Editing a nanobody against a SnoaL-like domain

The target is a SnoaL-like domain-containing protein from Pseudomonadota.

Target sequence: MSDITAAVPAAEPDHDRLLRANLERIFNERDAVVRAAALDQLYVAEPILFEPDNVVRGRAAIGAVAGALLDRFGPTFRFRPVGRAVGHHGMGSLRWEAGPEGGPIAVTGTDVAEIVDGRIGRLWVLLDPPVA

Starting nanobody, numbered sequentially along the chain: QVQLQESGGGLVQAGGSLRLSCAASGRTNLIKDVGWFRQAPGKEREFVAAINWFDDSTNYADSVKGRFTISRDNAKNTVYLQMNSLKPEDTAVYYCAAEVMVGLKIEGDYWGQGTQVTVSS

In silico complex, binder last:
């Protein structure tokens, strides 16, 4: 019996590129067709989005959540990354803040992703608590 | 978490003007929209005007278009309703109300206590 660690380590996914692309090409993308194409590129076939109050299954449903957020909050609302994403062993984390362009930061949080074969499998949206 | 206080109501003769104020306090960075509503005796509360906190877009009830103007002062977290060419039909208690962001959702439960506007003929 060997304790072989002989398998060449797979290249770590570019957590920063993937998680930043998720913000820009999905959660900041108002064109539903362009967003759907990005979902096909960035997510596994059957992804799961975990929000504090909801579990969203499937690429199309996740796209609908993104579209609804943008419609709800107006034409200049956007997510912006804070710093770089970090990660290892198929997990990545990226802090973000969001609000209208030129206006206040309305919400901040962290995206934590399970990354499978360079694509997002599960995504947890962790919202920061309100400042007391 | 957000508190609203109206002021500026009073008695005015028909054709006159009043300016209402709605001062917001608390977690005001969470405000998305502020609007004015009014309720005359024996009638249902009705929409008057609203302003979007993010982009300053406005919306008015048909009955007040051209006579009322909603605006805001970001530095003071205050929304104003300039009411010109007032009519006896404008007599009501005027309420300020806010829609507020809670996480990635919007809640519309924030109301002021109201300010009386009386327009004499």
């Amino acid at each position: 019996m060997s304790d072989i660690t002989a398998a060449v380590p797979a290249a770590e996914p570019d957590h920063d590129r993937l998680l930043r692309a998720n913000l820009e090409r999905i959660f900041n993308e108002r064109d539903a067709v362009v967003r759907a194409a990005a979902l096909d590129q960035l997510y596994v076939a059957e992804p799961i989005l975990f929000e504090p109050d909801n579990v969203v299954r499937g690429r199309a449903a996740i796209g609908a959540v993104a579209g609804a957020l943008l419609d709800r909050f107006g034409p200049t609302f956007r997510f912006r990354p804070v710093g770089r994403a970090v990660g290892h062993h198929g997990m990545g984390s990226l802090r973000w803040e969001a609000g209208p362009e030129g206006g206040p930061i309305a919400v901040t949080g962290t995206d934590v992703a399970e990354i499978v074969d360079g694509r997002i499998g599960r995504l947890w949206v962790l919202l920061d608590p309100p400042v007391a | 978490q957000v508190q609203l206080q109206e002021s500026g109501g009073g008695l005015v003769q028909a054709g006159g003007s009043l300016r209402l104020s709605c001062a917001a306090s608390g977690r005001t960075n969470l405000i998305k929209d502020v609007g004015w509503f009014r309720q005359a005796p024996g009638k249902e509360r009705e929409f008057v005007a609203a302003i979007n906190w993010f982009d300053d877009s406005t919306n008015y009830a048909d009955s007040v278009k051209g006579r009322f103007t909603i605006s805001r002062d970001n530095a003071k977290n205050t929304v104003y309703l300039q009411m010109n060419s007032l009519k006896p039909e404008d007599t009501a208690v005027y309420y300020c109300a806010a829609e507020v962001m809670v996480g990635l959702k919007i809640e519309g439960d924030y109301w002021g206590q109201g300010t009386q506007v009386t327009v004499s003929s």

All structures and effects described here are computed, and none is measured by experiment.

The first mutant carries L104Y, in CDR3 of the starting nanobody, which serves as the template. For this binder, L104Y is predicted to hinder binding. The edit trades a branched aliphatic side chain for a larger aromatic one with a hydroxyl group. Neither sequence settles into a reliable pose on the target, so there are no contacts to explain the difference. The template keeps L104.

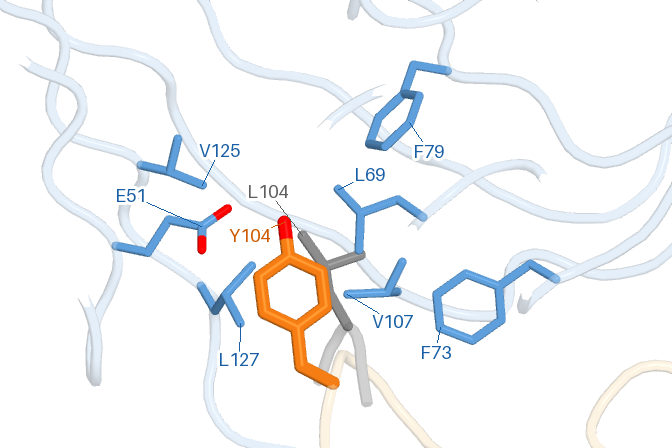
L104Y near target E51, L69, F73, F79, V107, V125 and L127, with the old side chain in gray, the new one in orange and target residues in blue. Dashes in these pictures mark polar contacts in a single prediction; some don't hold up in repeat predictions, and the text doesn't count them.

The next edit is E107D, also in the binder's CDR3. Set against the template, the predicted advantage goes to the template. Aspartate keeps the negative charge on a side chain one carbon shorter. The placement of the nanobody is uncertain before and after, which leaves the cause unknown.

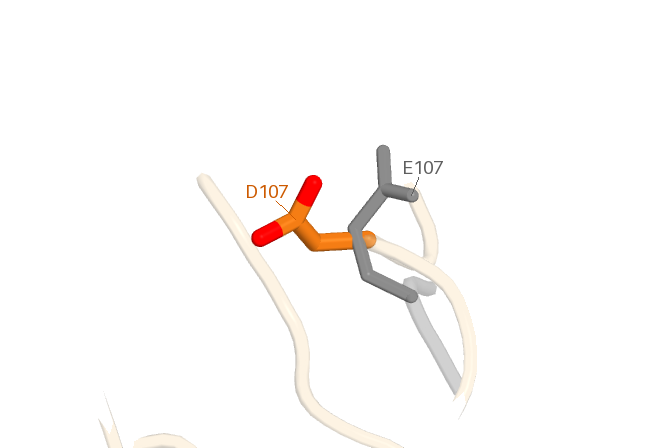
E107D, with no target residue near enough to be drawn.

Taken on its own, the CDR3 edit K105L appears to disfavor binding in the prediction. A flexible, positively charged side chain becomes a hydrophobic one. The mutant has no dependable pose either, so the loss cannot be traced to a particular target residue.

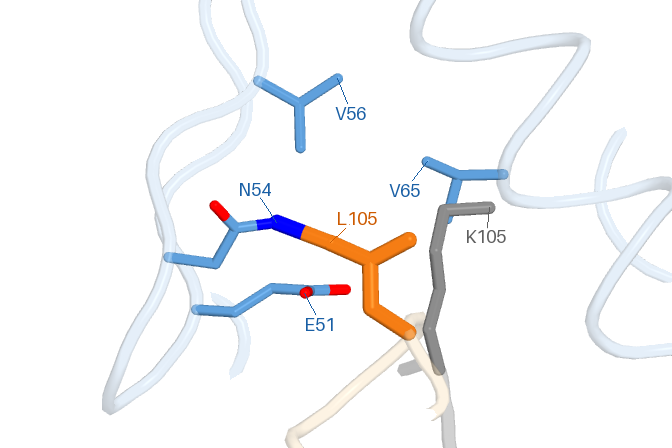
K105L near target E51, N54, V56 and V65, with the old binder overlaid on the new pose.

All told, the L104P mutant is expected to bind the target more weakly than the template. Proline restricts the backbone and removes an amide hydrogen, which can reshape a loop like CDR3. With the pose still unresolved, there is no telling whether that is what matters here.

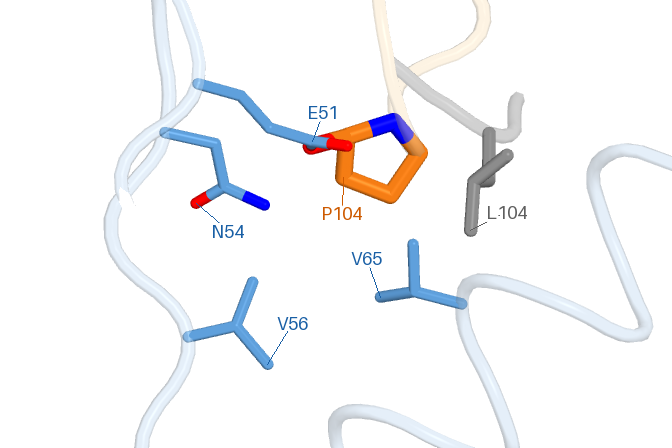
L104P near target E51, N54, V56 and V65, with the old binder overlaid on the new pose.

The next mutant combines R27N in CDR1, F54L and D55N in CDR2, and L104S in CDR3. For this binder, the combination is predicted to hinder binding. It removes a positive charge, a negative charge and some hydrophobic bulk. No credible pose emerges, and no single edit can be blamed.

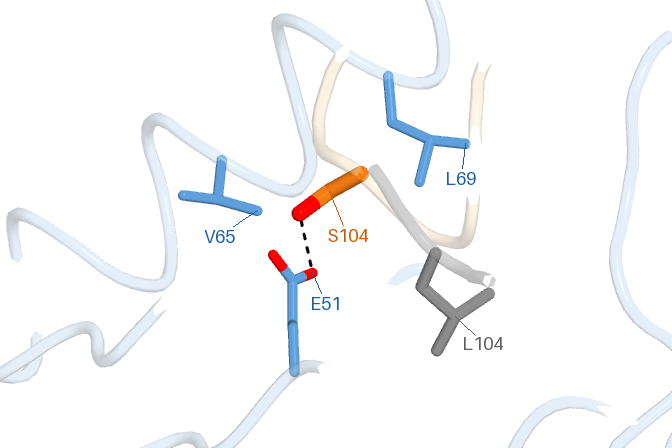
L104S near target E51, V65 and L69.

Comparing the CDR2 edit D55F with the template, the computed advantage lies with the template. An aromatic ring replaces a small acidic group, but the added hydrophobic surface does not give the nanobody a definite place on the target. There are no trustworthy contacts to interpret, and the starting sequence remains the template.

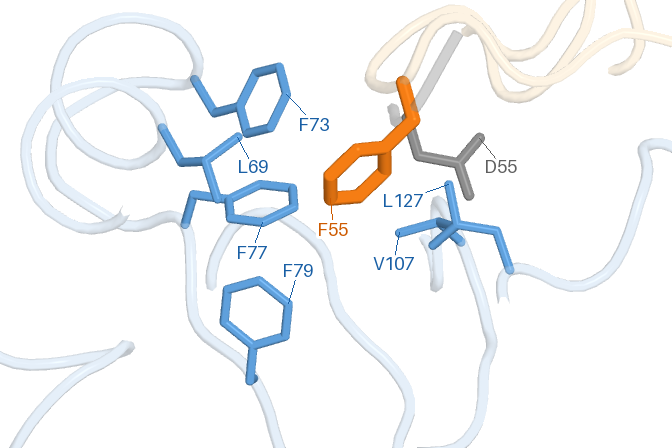
D55F near target L69, F73, F77, F79, V107 and L127, with the old binder overlaid on the new pose.

The next mutant combines L30V and D33T in the CDR1 region, T58I in CDR2 and L104Y in CDR3. Taken together, these edits appear to favor binding by a large margin in the prediction. The nanobody now has a defined pose. Binder Y104 rests against target E51, L69, F79, W96, V125 and L127, and its backbone forms a hydrogen bond with target R72. This is a mostly hydrophobic pocket between a helix and the strands, with an acidic residue alongside, a plausible home for an aromatic ring with a polar tip.

The other edited binder residues show little direct contact: V30 only grazes target A106, while T33 and I58 have no consistent partner. Yet L104Y alone ranked below the starting sequence, so tyrosine cannot take the credit by itself. One or more of its companions may shape the loops so that it can reach the pocket. This mutant becomes the template, with all four edits.

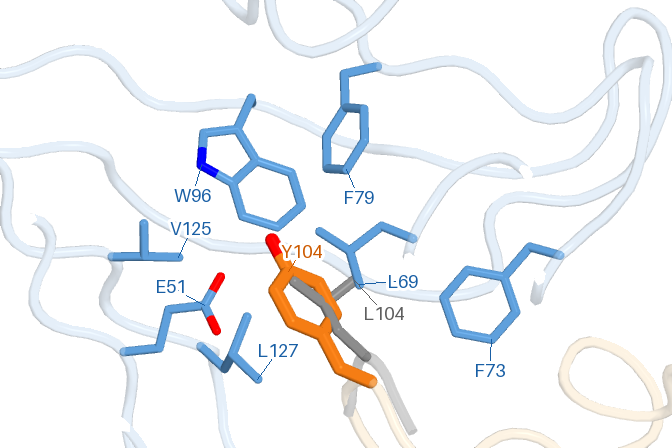
L104Y near target E51, L69, F73, F79, W96, V125 and L127.

All told, the mutant with N52D in CDR2 is predicted to bind the target more strongly than the template. The edit adds a negative charge with almost no change in shape. Neither asparagine nor aspartate makes lasting contact with the target, and elsewhere binder M101 loses its packing against target A106. The contacts do not explain the gain, though an indirect effect on loop conformation is possible. D52 is carried forward into the template.

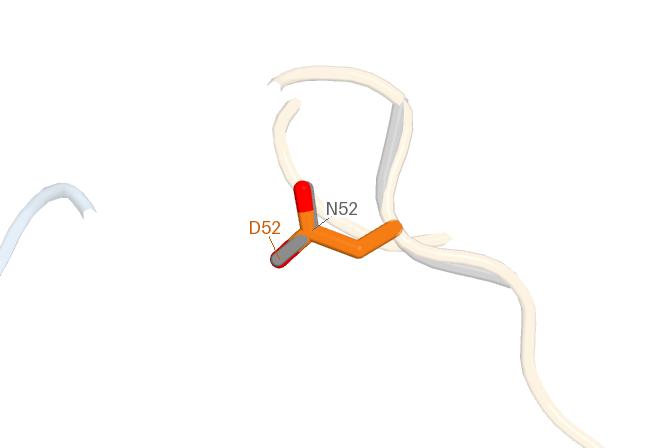
N52D, with no target residue near enough to be drawn.

For this binder, D55Y in CDR2 is predicted to hinder binding. Binder D55 lies against target P75. The tyrosine reaches further, packing against target F73, G74, P75 and P100 and hydrogen bonding to the backbone of F73 and F77. Binder F54 also gains contact with target P104, and binder M101 regains target A106.

These additions come at a price. Binder N29 leaves target P104, binder K32 leaves target F73, and the backbone of binder F54 loses its hydrogen bond to target T76. The likely reading is that the ring displaces neighbors that were already well placed, so a residue can gain contacts while the design as a whole loses. The template keeps D55.

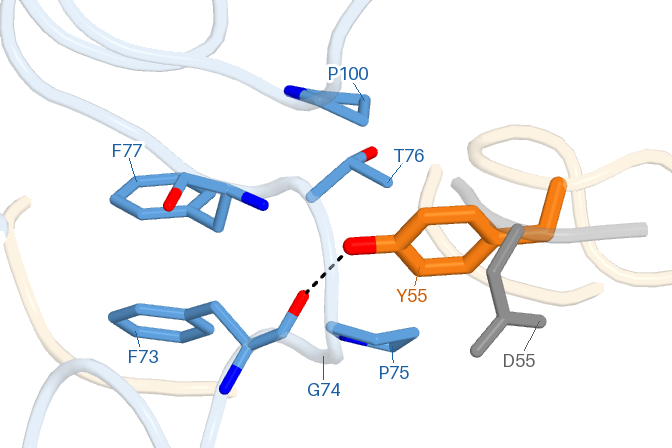
D55Y near target F73, G74, P75, T76, F77 and P100.

Between the CDR3 edit M101V and the template, the predicted advantage goes to the mutant. Binder M101 packs against target F73, F77 and V107, whereas the shorter valine keeps F73 and picks up A106. Target V107 now meets binder Y104, while binder R27 loses contact with target P130. Valine is still hydrophobic but is more compact and less flexible than methionine, and it may leave the tyrosine room to sit more fully in its pocket. V101 joins the template.

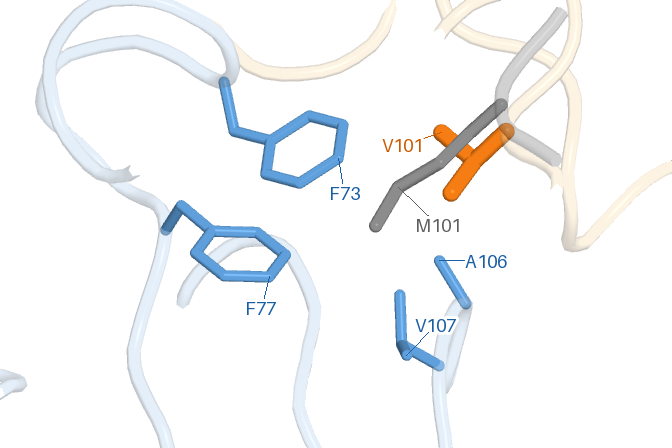
M101V near target F73, F77, A106 and V107.

Taken on its own, V102P in CDR3 appears to disfavor binding strongly in the prediction. Binder V102 only brushes target P130, yet with proline the nanobody no longer has a reliable pose. So light a contact hardly accounts for the loss. More probably, proline distorts the stretch of backbone that positions binder V101 and Y104. The template keeps V102.

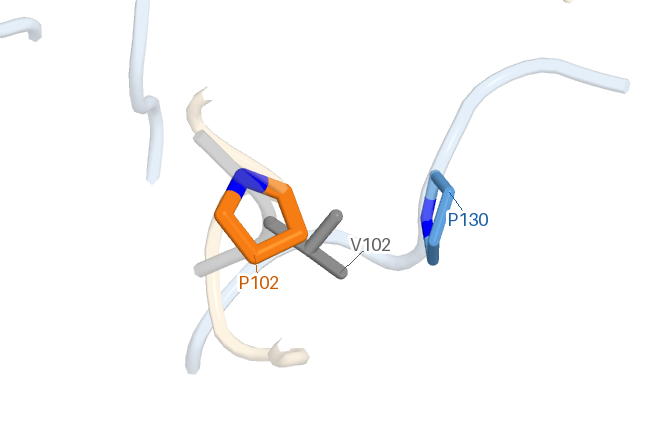
V102P near target P130, with the mutant overlaid on the template's pose.

All told, the G103L mutant is expected to bind the target far more weakly. Binder G103, in CDR3, lies just within reach of target F73, V107 and L127. Those hydrophobic neighbors would seem to suit leucine, but the mutant's placement becomes uncertain. There may be no room for its side chain, or the loop may need a backbone conformation that glycine adopts more easily. G103 stays.

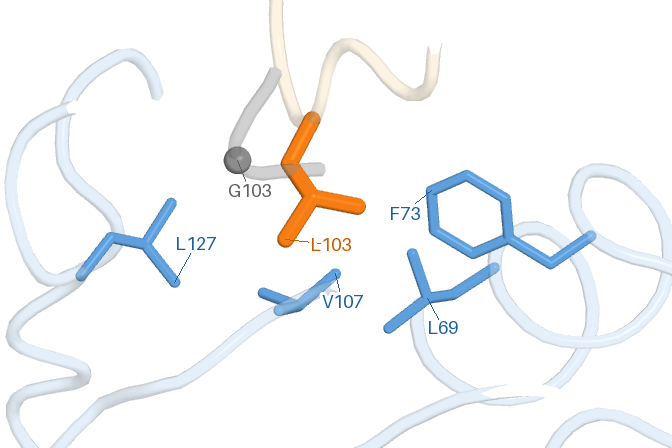
G103L near target L69, F73, V107 and L127, with the mutant overlaid on the template's pose.

For this binder, K32P in CDR1 is predicted to hinder binding severely. Binder K32 packs against target F73, presumably through the hydrocarbon part of its long side chain. With proline, no well-defined complex remains. The edit both removes that reach and constrains the backbone, and either could be responsible. The template keeps K32.

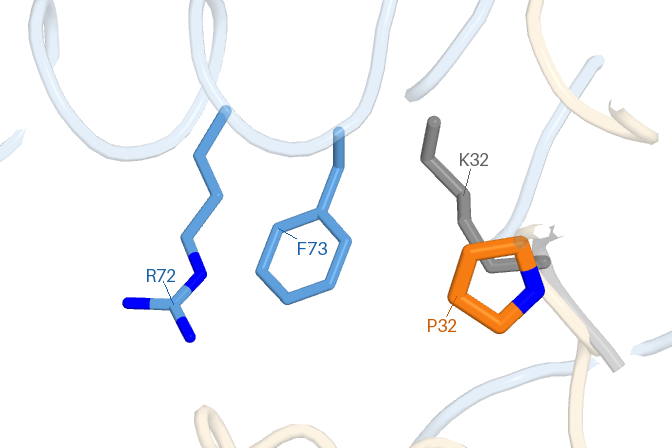
K32P near target R72 and F73.

Setting the CDR1 edit V30L against the template gives roughly a tie in predicted binding. It restores the starting residue, and the longer leucine packs against target A106, which valine only skims. The closer contact brings no clear benefit, so the position seems to accept either side chain. This also suggests that L30V is not what sustains the pose in the current template. V30 is retained.

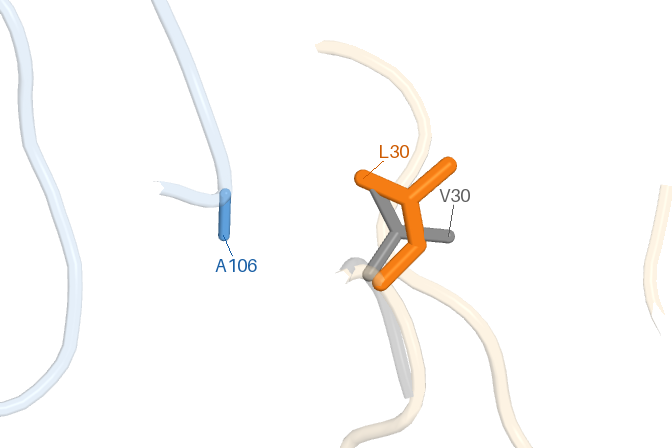
V30L near target A106.

Taken on its own, Y104D in CDR3 appears to disfavor binding heavily in the prediction. Binder Y104 fills the pocket formed by target E51, L69, F79, W96, V107, V125 and L127, with its backbone hydrogen bonded to target R72. With aspartate, the defined pose is gone. A short, charged side chain would leave the hydrophobic walls uncovered and bring a negative charge near target E51. This supports Y104 as an anchor in the template, even though it did not help the starting sequence alone.

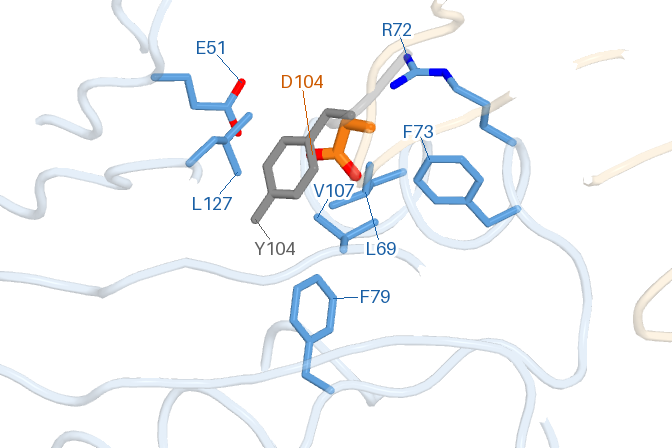
Y104D near target E51, L69, R72, F73, F79, V107 and L127, with the mutant overlaid on the template's pose.

The best design overall is the template carrying L30V, D33T, N52D, T58I, M101V and L104Y. It is predicted to bind far better than the starting nanobody, with moderate confidence in the modelled interface.

Final sequence: QVQLQESGGGLVQAGGSLRLSCAASGRTNVIKTVGWFRQAPGKEREFVAAIDWFDDSINYADSVKGRFTISRDNAKNTVYLQMNSLKPEDTAVYYCAAEVVVGYKIEGDYWGQGTQVTVSS

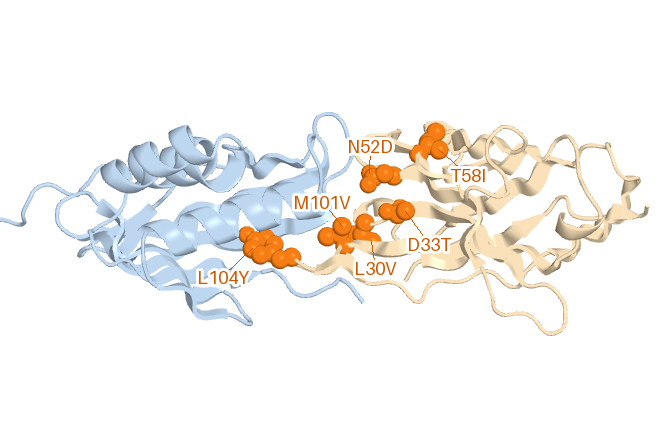
The whole final complex, with the target in pale blue, the binder in pale orange and the side chains that differ from the start as orange spheres.

For this target, the predictions favor a tyrosine at binder position 104, seated in the largely hydrophobic pocket around target L69, F79, W96, V107, V125 and L127. They also favor nonpolar packing around target F73, supplied by binder F54, a compact V101, I106 and the long side chain of K32. Polar contacts complete the modelled interface: binder K105 forms a salt bridge with target D53, binder N29 hydrogen bonds to the backbone of target I105, and the backbones of binder F54 and Y104 bond to target T76 and R72. At the edges, binder R27 rests on target V131 and binder D55 on target P75. Several of these binder residues are never varied singly in this pose, so their roles are read from the structure alone.

Away from direct contact, the predictions prefer aspartate to asparagine at binder position 52. T33 and I58 are worth keeping because they arrive with the pose, although their separate effects are unknown, and position 30 takes valine or leucine. The binder edits to avoid are proline at 32 or 102, a bulky replacement for G103, an aromatic ring at 55 and an acidic side chain at 104.